# A nanobody against a Methanocella Rieske-type ferredoxin

The target is a 2Fe-2S Rieske-type ferredoxin from Methanocella.

Target sequence: MVYTKVAKTADIQPGTIKGFVIDGKKIAVANVDGQFFSIEDSCPHQKQPLSQGMMMGNVVMCLYHGYRVDLTTGESLNTANERVKTYPAKVEGDDILIDV

Starting nanobody, numbered sequentially along the chain: QVQLVETGGGLVQAGGSLRLSCVASGGTFIIITVGWFRQAPGKERDFVAGIHIELGNTYYQDSVKGRFTISRDNAKNTVYLQMNSLKPEDTAVYYCKAVIFSDSSRVYGDDVWGRGTLVTVSS

This is the structural model for those sequences.
Amino acid sequence: MVYTKVAKTADIQPGTIKGFVIDGKKIAVANVDGQFFSIEDSCPHQKQPLSQGMMMGNVVMCLYHGYRVDLTTGESLNTANERVKTYPAKVEGDDILIDV
Amino acid sequence: QVQLVETGGGLVQAGGSLRLSCVASGGTFIIITVGWFRQAPGKERDFVAGIHIELGNTYYQDSVKGRFTISRDNAKNTVYLQMNSLKPEDTAVYYCKAVIFSDSSRVYGDDVWGRGTLVTVSS
């Protein structure tokens, strides 16, 4: 397992979400009340990027079809038993690191 | 740098209407989605309405559905929030937020916030 620096903590303010491409994978990183969470940047239904949606607390809504995903767990709020992959995230100093 | 400016807030009696505008300017960017959020005193900033700029899809918080309408004028880089049948509980600072595409290497979406406009609904 290899942690990769994706951003500084200041680059992702509380209540914001940003998308990245890391090792060919689309990953969304969100700051939920000072904690960082990373998930696959792909809406469960049609693979649209979640980072282009609207973040609402610990939830992001994809505006293509109105899907909501819990950022802390990766679970769909619209479709039972659907989820997006989550990736471990940690902070070292000012750096946000993701285990992809 | 992209800037968002909200206008159209003010004082209105319950049952009245207001139209908010969010104008985007500055730099070169592609706006993907725009949302309206509101923050009442002592409360967290809550989602109100959102629109996908290219597709035109719209989404609303349940408490405003049927009363509020989000719309766009892409030629003016402007998004509107028409607020009808206003209630005292709609009193808040209203913010627009845009998700933009500004860097294709490591960032797909990036959030930009406006400064907010105060809406006060009196009974």

All structures and outcomes here are computed predictions, untested by experiment.

## CDR3 and CDR1

Q: The binder's Arg106 and Val107 only graze target Gly19. What happens on changing arginine 106 to asparagine and valine 107 to serine?

A: Predicted affinity rises, and both swaps are kept. Asn106 brushes target Phe20, Ser107 rests against Lys18 and Phe20, and binder Tyr108 gains contacts with Pro49 and Asp41. The loop may settle better, though neither swap can be credited alone.

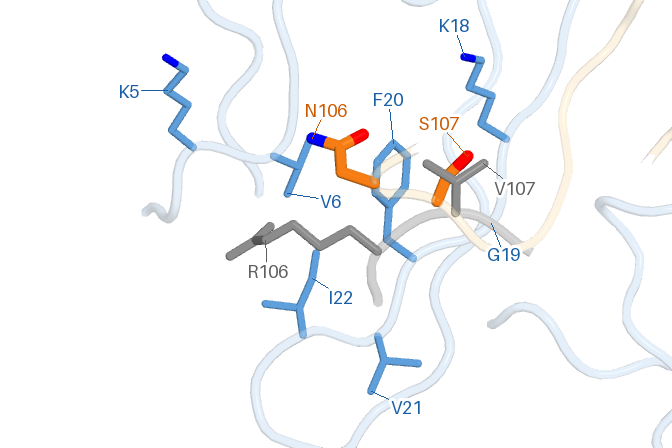
Arginine 106 to asparagine and valine 107 to serine near target Lys18, Gly19 and Phe20, with old side chains gray, new ones orange and target residues blue. In every panel, a dashed line is a polar contact in that particular model; a bond that most other predictions lack is treated as absent in the text.

Q: Binder Val34 just reaches target Met54. What about valine 34 to lysine?

A: The variant ranks lower. Lysine only skims target Met54 and Leu63, probably leaving its charge uncompensated in greasy surroundings.

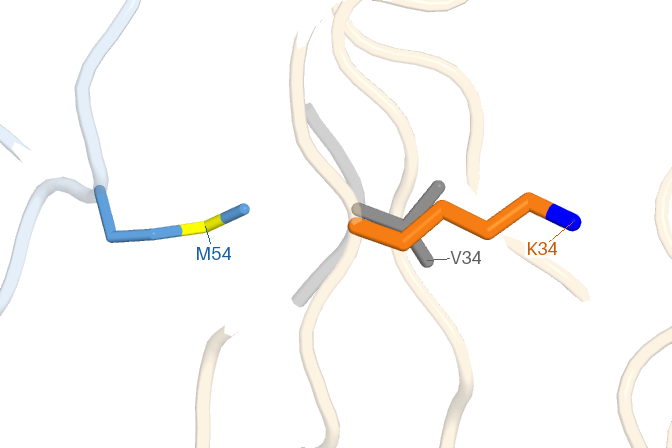
Valine 34 to lysine beside target Met54.

Q: Binder Gly109 hardly meets target Lys18. How does glycine 109 to asparagine fare?

A: It brings a predicted gain and joins the best design so far. Asn109 lies against target Lys18 and hydrogen-bonds to the backbone of Gly19 and Ser51. Its amide likely satisfies polar groups that glycine could not reach.

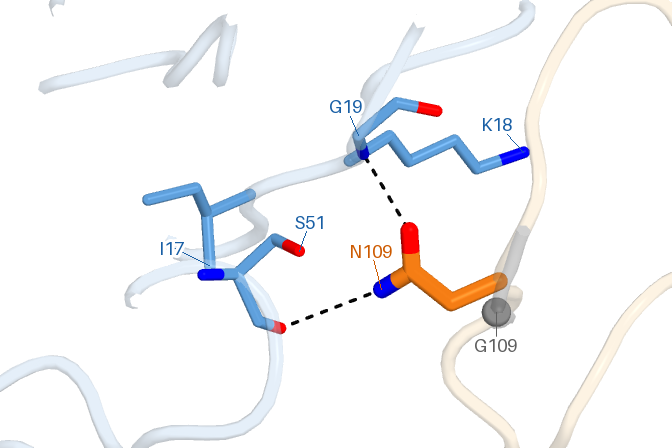
Glycine 109 to asparagine near target Lys18, Gly19 and Ser51.

## CDR2 and the target's Leu63 loop

Q: Binder Tyr59 covers target Met61, Leu63, His65 and Gly66, hydrogen-bonding to the backbone of the last three. What follows from tyrosine 59 to phenylalanine?

A: The ranking holds steady, so tyrosine stays. Phenylalanine keeps the packing without the hydrogen bonds, suggesting that the ring matters more than the hydroxyl.

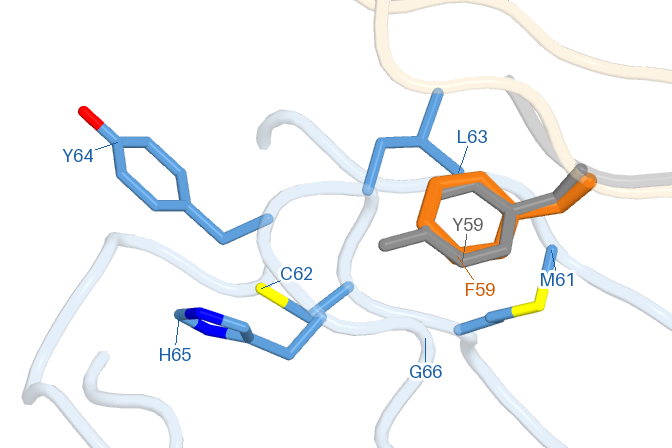
Tyrosine 59 to phenylalanine beside target Met61, Leu63, His65 and Gly66.

Q: Binder Leu55 leans on target Tyr64, and Asn57 bonds to the backbone of Leu63 and Tyr64. What about leucine 55 to alanine with asparagine 57 to arginine?

A: Predicted affinity is about level, and neither swap is kept. Both new residues touch target Tyr64, and arginine retains the bond to its backbone, which may be enough.

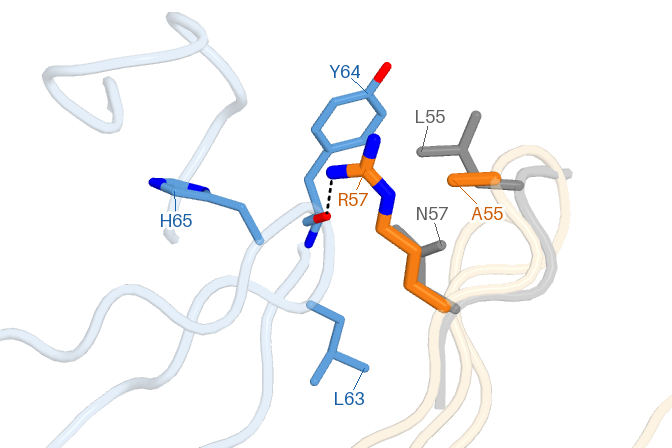
Leucine 55 to alanine and asparagine 57 to arginine near target Leu63 and Tyr64.

## Around the target's Gln52 and Gly19

Q: Binder Ile32 touches target Gln52. Binder Tyr108 pairs backbones with Gly19, lies across Gly19, Phe20, Val21 and Lys26, and hydrogen-bonds to Asp41. What comes of isoleucine 32 to methionine with tyrosine 108 to glutamate?

A: A weaker binder is expected. Met32 still touches target Gln52. Glu108 keeps the backbone pairing but loses Phe20, Lys26 and Asp41, perhaps because it lacks a ring and shares the aspartate's charge.

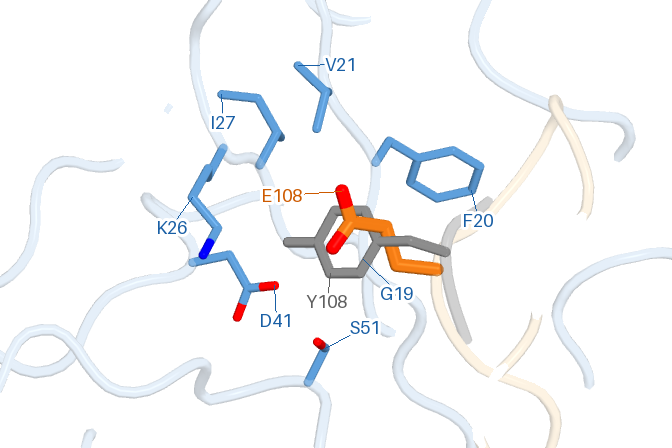
Tyrosine 108 to glutamate near target Gly19, Phe20, Lys26 and Asp41.

Q: Binder Thr33 bonds to the backbone of target Gln52 and touches Leu63, while Asn57 holds the backbone of Leu63 and Tyr64. How do threonine 33 to valine and asparagine 57 to phenylalanine fare?

A: Together they give a predicted loss. Valine meets target Met54 and Leu63, and phenylalanine meets Tyr64, but this packing apparently cannot replace the lost hydrogen bonds.

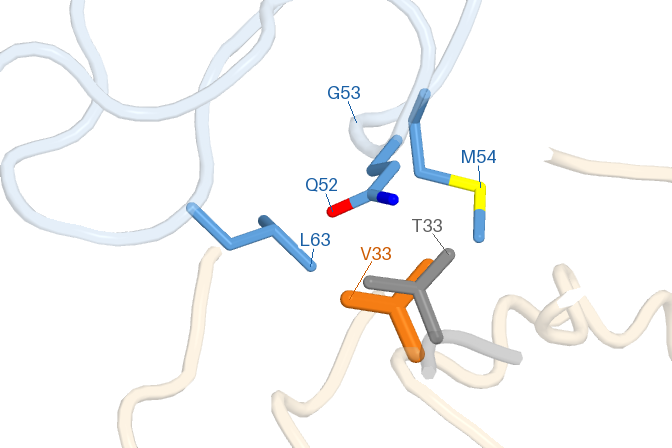
Threonine 33 to valine near target Gln52, Met54 and Leu63.

Q: In the best design so far, Asn106 bonds to the backbone of target Val6, and Tyr108 spans Gly19 to Asp41. What about asparagine 106 to tyrosine with tyrosine 108 to histidine?

A: Predicted affinity falls sharply. Tyr106 reaches target Phe20, but His108 finds no lasting contact, and binder Ser107 and Asn109 release Gly19. The loop seems to lose its anchor.

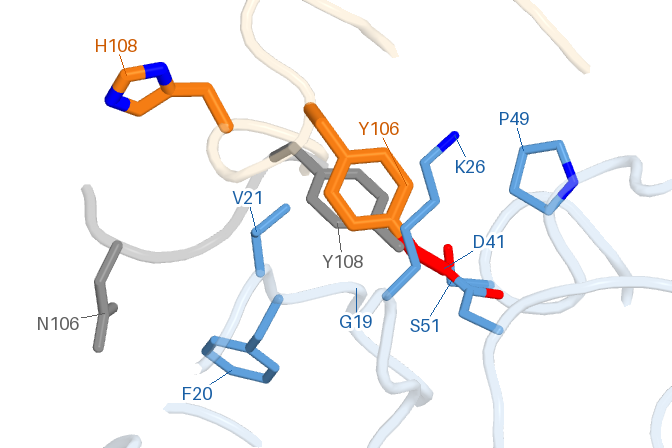
Asparagine 106 to tyrosine and tyrosine 108 to histidine near target Gly19, Phe20 and Asp41.

Q: Binder Val99 sits against target Gln52, and Tyr108 against the Gly19 strand. What follows from valine 99 to leucine with tyrosine 108 to arginine?

A: This variant ranks far lower. It has no reliable modelled position on the target, so contacts cannot explain the loss.

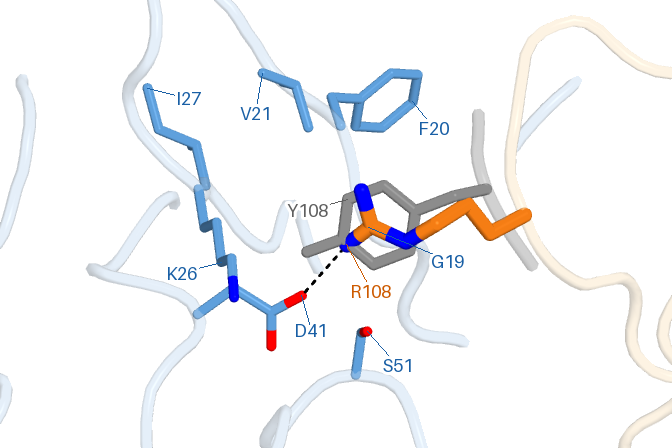
Tyrosine 108 to arginine near target Gly19, Val21, Lys26 and Asp41.

Q: Binder Leu55 touches target Tyr64, while Ser107 bonds to Gly19's backbone and touches Phe20. What about leucine 55 to isoleucine with serine 107 to aspartate?

A: The result is a predicted loss. Ile55 keeps target Tyr64, but Asp107 makes no stable contact, and binder Tyr108 and Asn109 lose their bonds to Gly19. A charge here may unsettle the strand pairing.

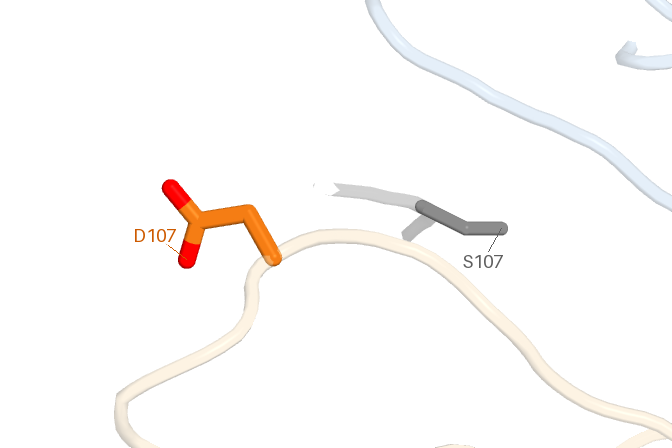
Serine 107 to aspartate, with the old binder laid onto the new pose and no target residue close enough to draw.

Q: Binder Asn106 holds target Val6, and Asn109 contacts Lys18 while bridging Gly19 and Ser51. How do asparagine 106 to tryptophan and asparagine 109 to tyrosine fare?

A: Predicted affinity falls. Trp106 finds no consistent partner, and Tyr109 trades its hydrogen bonds for packing on target Pro49, Ser51 and Gln52. Bulk seems a poor substitute for these polar links.

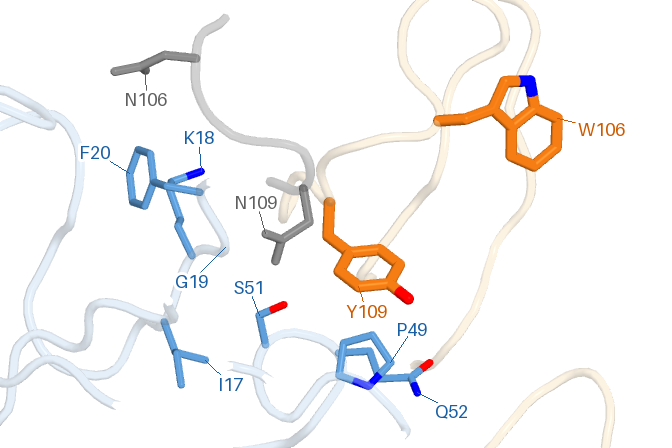
Asparagine 106 to tryptophan and asparagine 109 to tyrosine near target Gly19, Pro49, Ser51 and Gln52.

Q: Binder Asn106 bonds to target Val6. What does asparagine 106 to glycine do alone?

A: The ranking is essentially unchanged, and asparagine stays. Glycine only brushes target Gly19, Phe20 and Val21, so the Val6 bond appears dispensable.

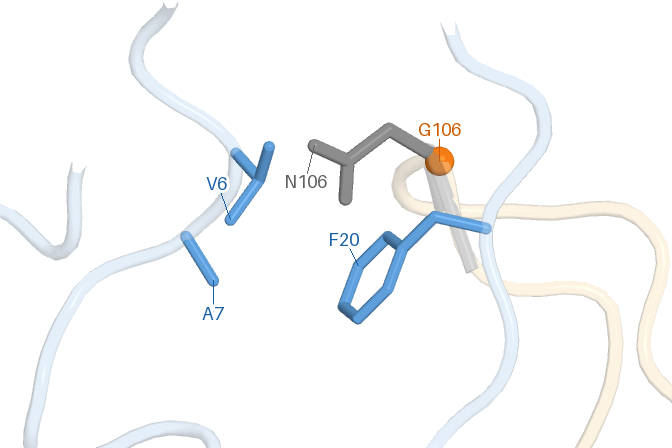
Asparagine 106 to glycine near target Val6 and Phe20.

Q: Binder Asp110 forms a salt bridge with target Lys18. What about aspartate 110 to tryptophan?

A: A weaker binder is predicted. Tryptophan lies against the lysine but cannot pair with its charge, the likely cost. Binder Asn109 also loses its bond to target Ser51.

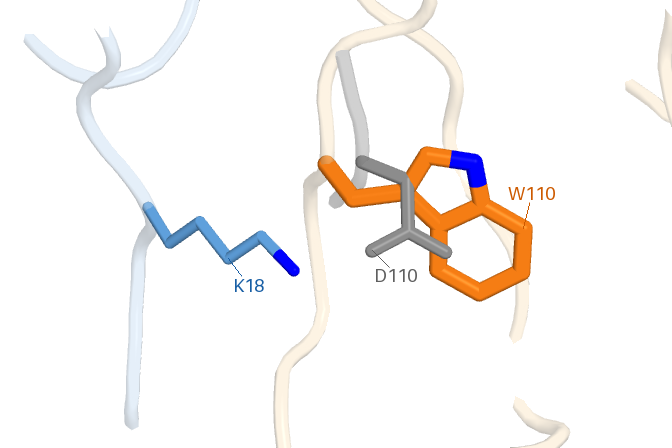
Aspartate 110 to tryptophan beside target Lys18.

Q: Binder Tyr108 and Asn109 both hydrogen-bond to target Gly19. What comes of tyrosine 108 to glutamate with asparagine 109 to leucine?

A: The predicted loss is large, and no trustworthy pose emerges. Glu108 still docked in the earlier variant that kept Asn109, so replacing both neighbours may remove too much support.

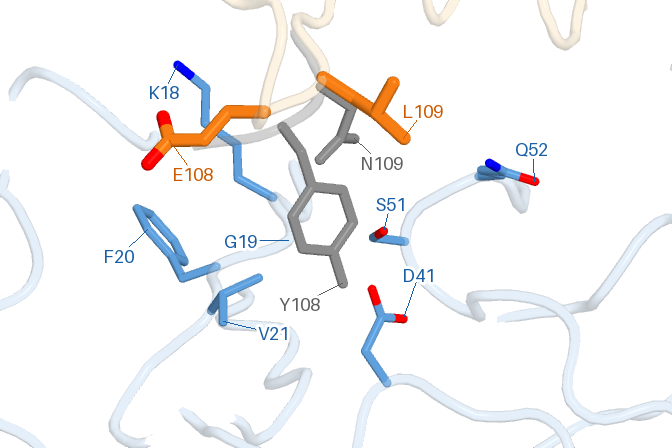
Tyrosine 108 to glutamate and asparagine 109 to leucine, laid onto the earlier design's pose near target Lys18, Gly19 and Asp41.

## The target's Met61 patch and Thr16 strand

Q: Binder Tyr59 covers target Met61, Leu63, His65 and Gly66, and Asp111 touches Thr16. What about tyrosine 59 to histidine with aspartate 111 to asparagine?

A: The variant ranks higher, and both swaps carry forward. His59 preserves the packing and the bonds to the backbone of target Leu63 and Gly66. Asn111 keeps Thr16 and adds a bond to Ile17's backbone, plausibly because an amide can donate hydrogen bonds. Their separate contributions are unknown.

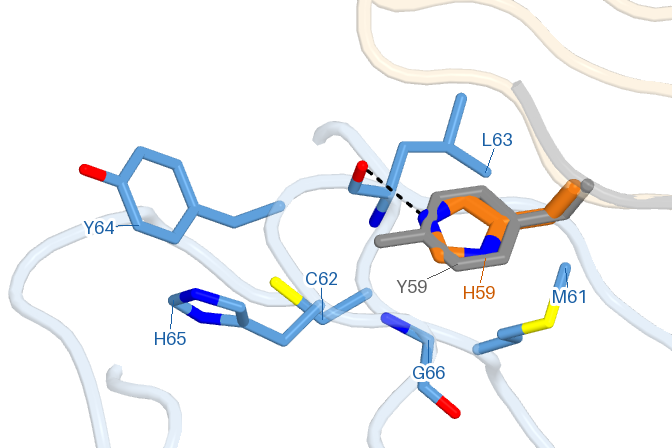
Tyrosine 59 to histidine beside target Met61, Leu63, His65 and Gly66.

Q: Binder His59 now covers that patch, and Tyr108 still spans target Gly19 to Asp41. How do histidine 59 to isoleucine and tyrosine 108 to glutamine fare?

A: Predicted affinity falls. Ile59 touches only target Met61 and Leu63, without hydrogen bonds. Gln108 keeps the backbone pairing but loses Lys26 and Asp41. Either missing ring could be responsible.

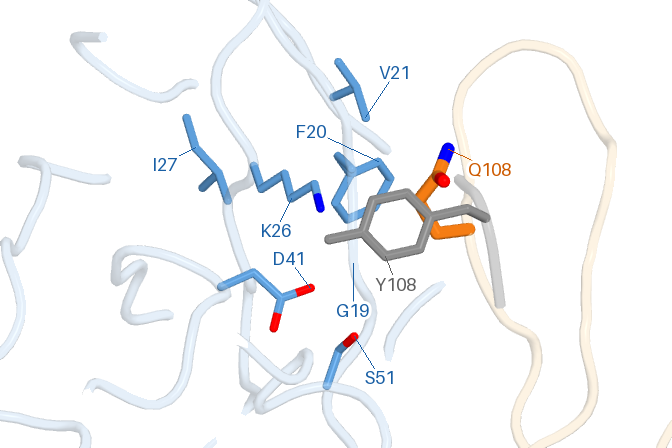
Tyrosine 108 to glutamine near target Gly19, Val21, Lys26 and Asp41.

## What this target wants

The best design overall carries His59, Asn106, Ser107, Asn109 and Asn111. It ranks far above the start, with a confidently predicted interface.

Final sequence: QVQLVETGGGLVQAGGSLRLSCVASGGTFIIITVGWFRQAPGKERDFVAGIHIELGNTHYQDSVKGRFTISRDNAKNTVYLQMNSLKPEDTAVYYCKAVIFSDSSNSYNDNVWGRGTLVTVSS

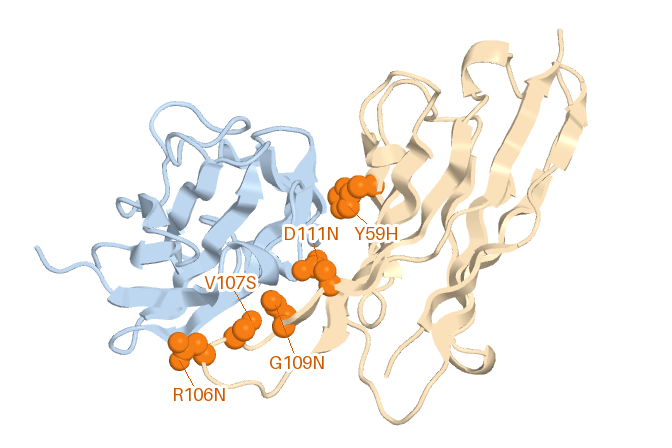
The final complex, with the target pale blue, the binder pale orange and side chains changed from the start as orange spheres.

The predictions favor a CDR3 laid along the target's strand from Thr16 to Val21. On the binder, that means serine at 107, tyrosine at 108 reaching target Asp41, asparagine at 109 bonding to Gly19, and aspartate at 110 facing Lys18. Asparagine at 111 adds a backbone bond, while 106 tolerates glycine.

Elsewhere they favor a ring at binder position 59 over target Met61 and Leu63, and hydrogen-bonding side chains at 33 and 57. Binder Phe37 and Phe47, never varied, cover target Met54.

The predictions argue against lysine at 34 and tryptophan at 110. Aspartate at 107, tyrosine or leucine at 109, and every replacement of Tyr108 also accompany predicted losses, though always alongside a second swap.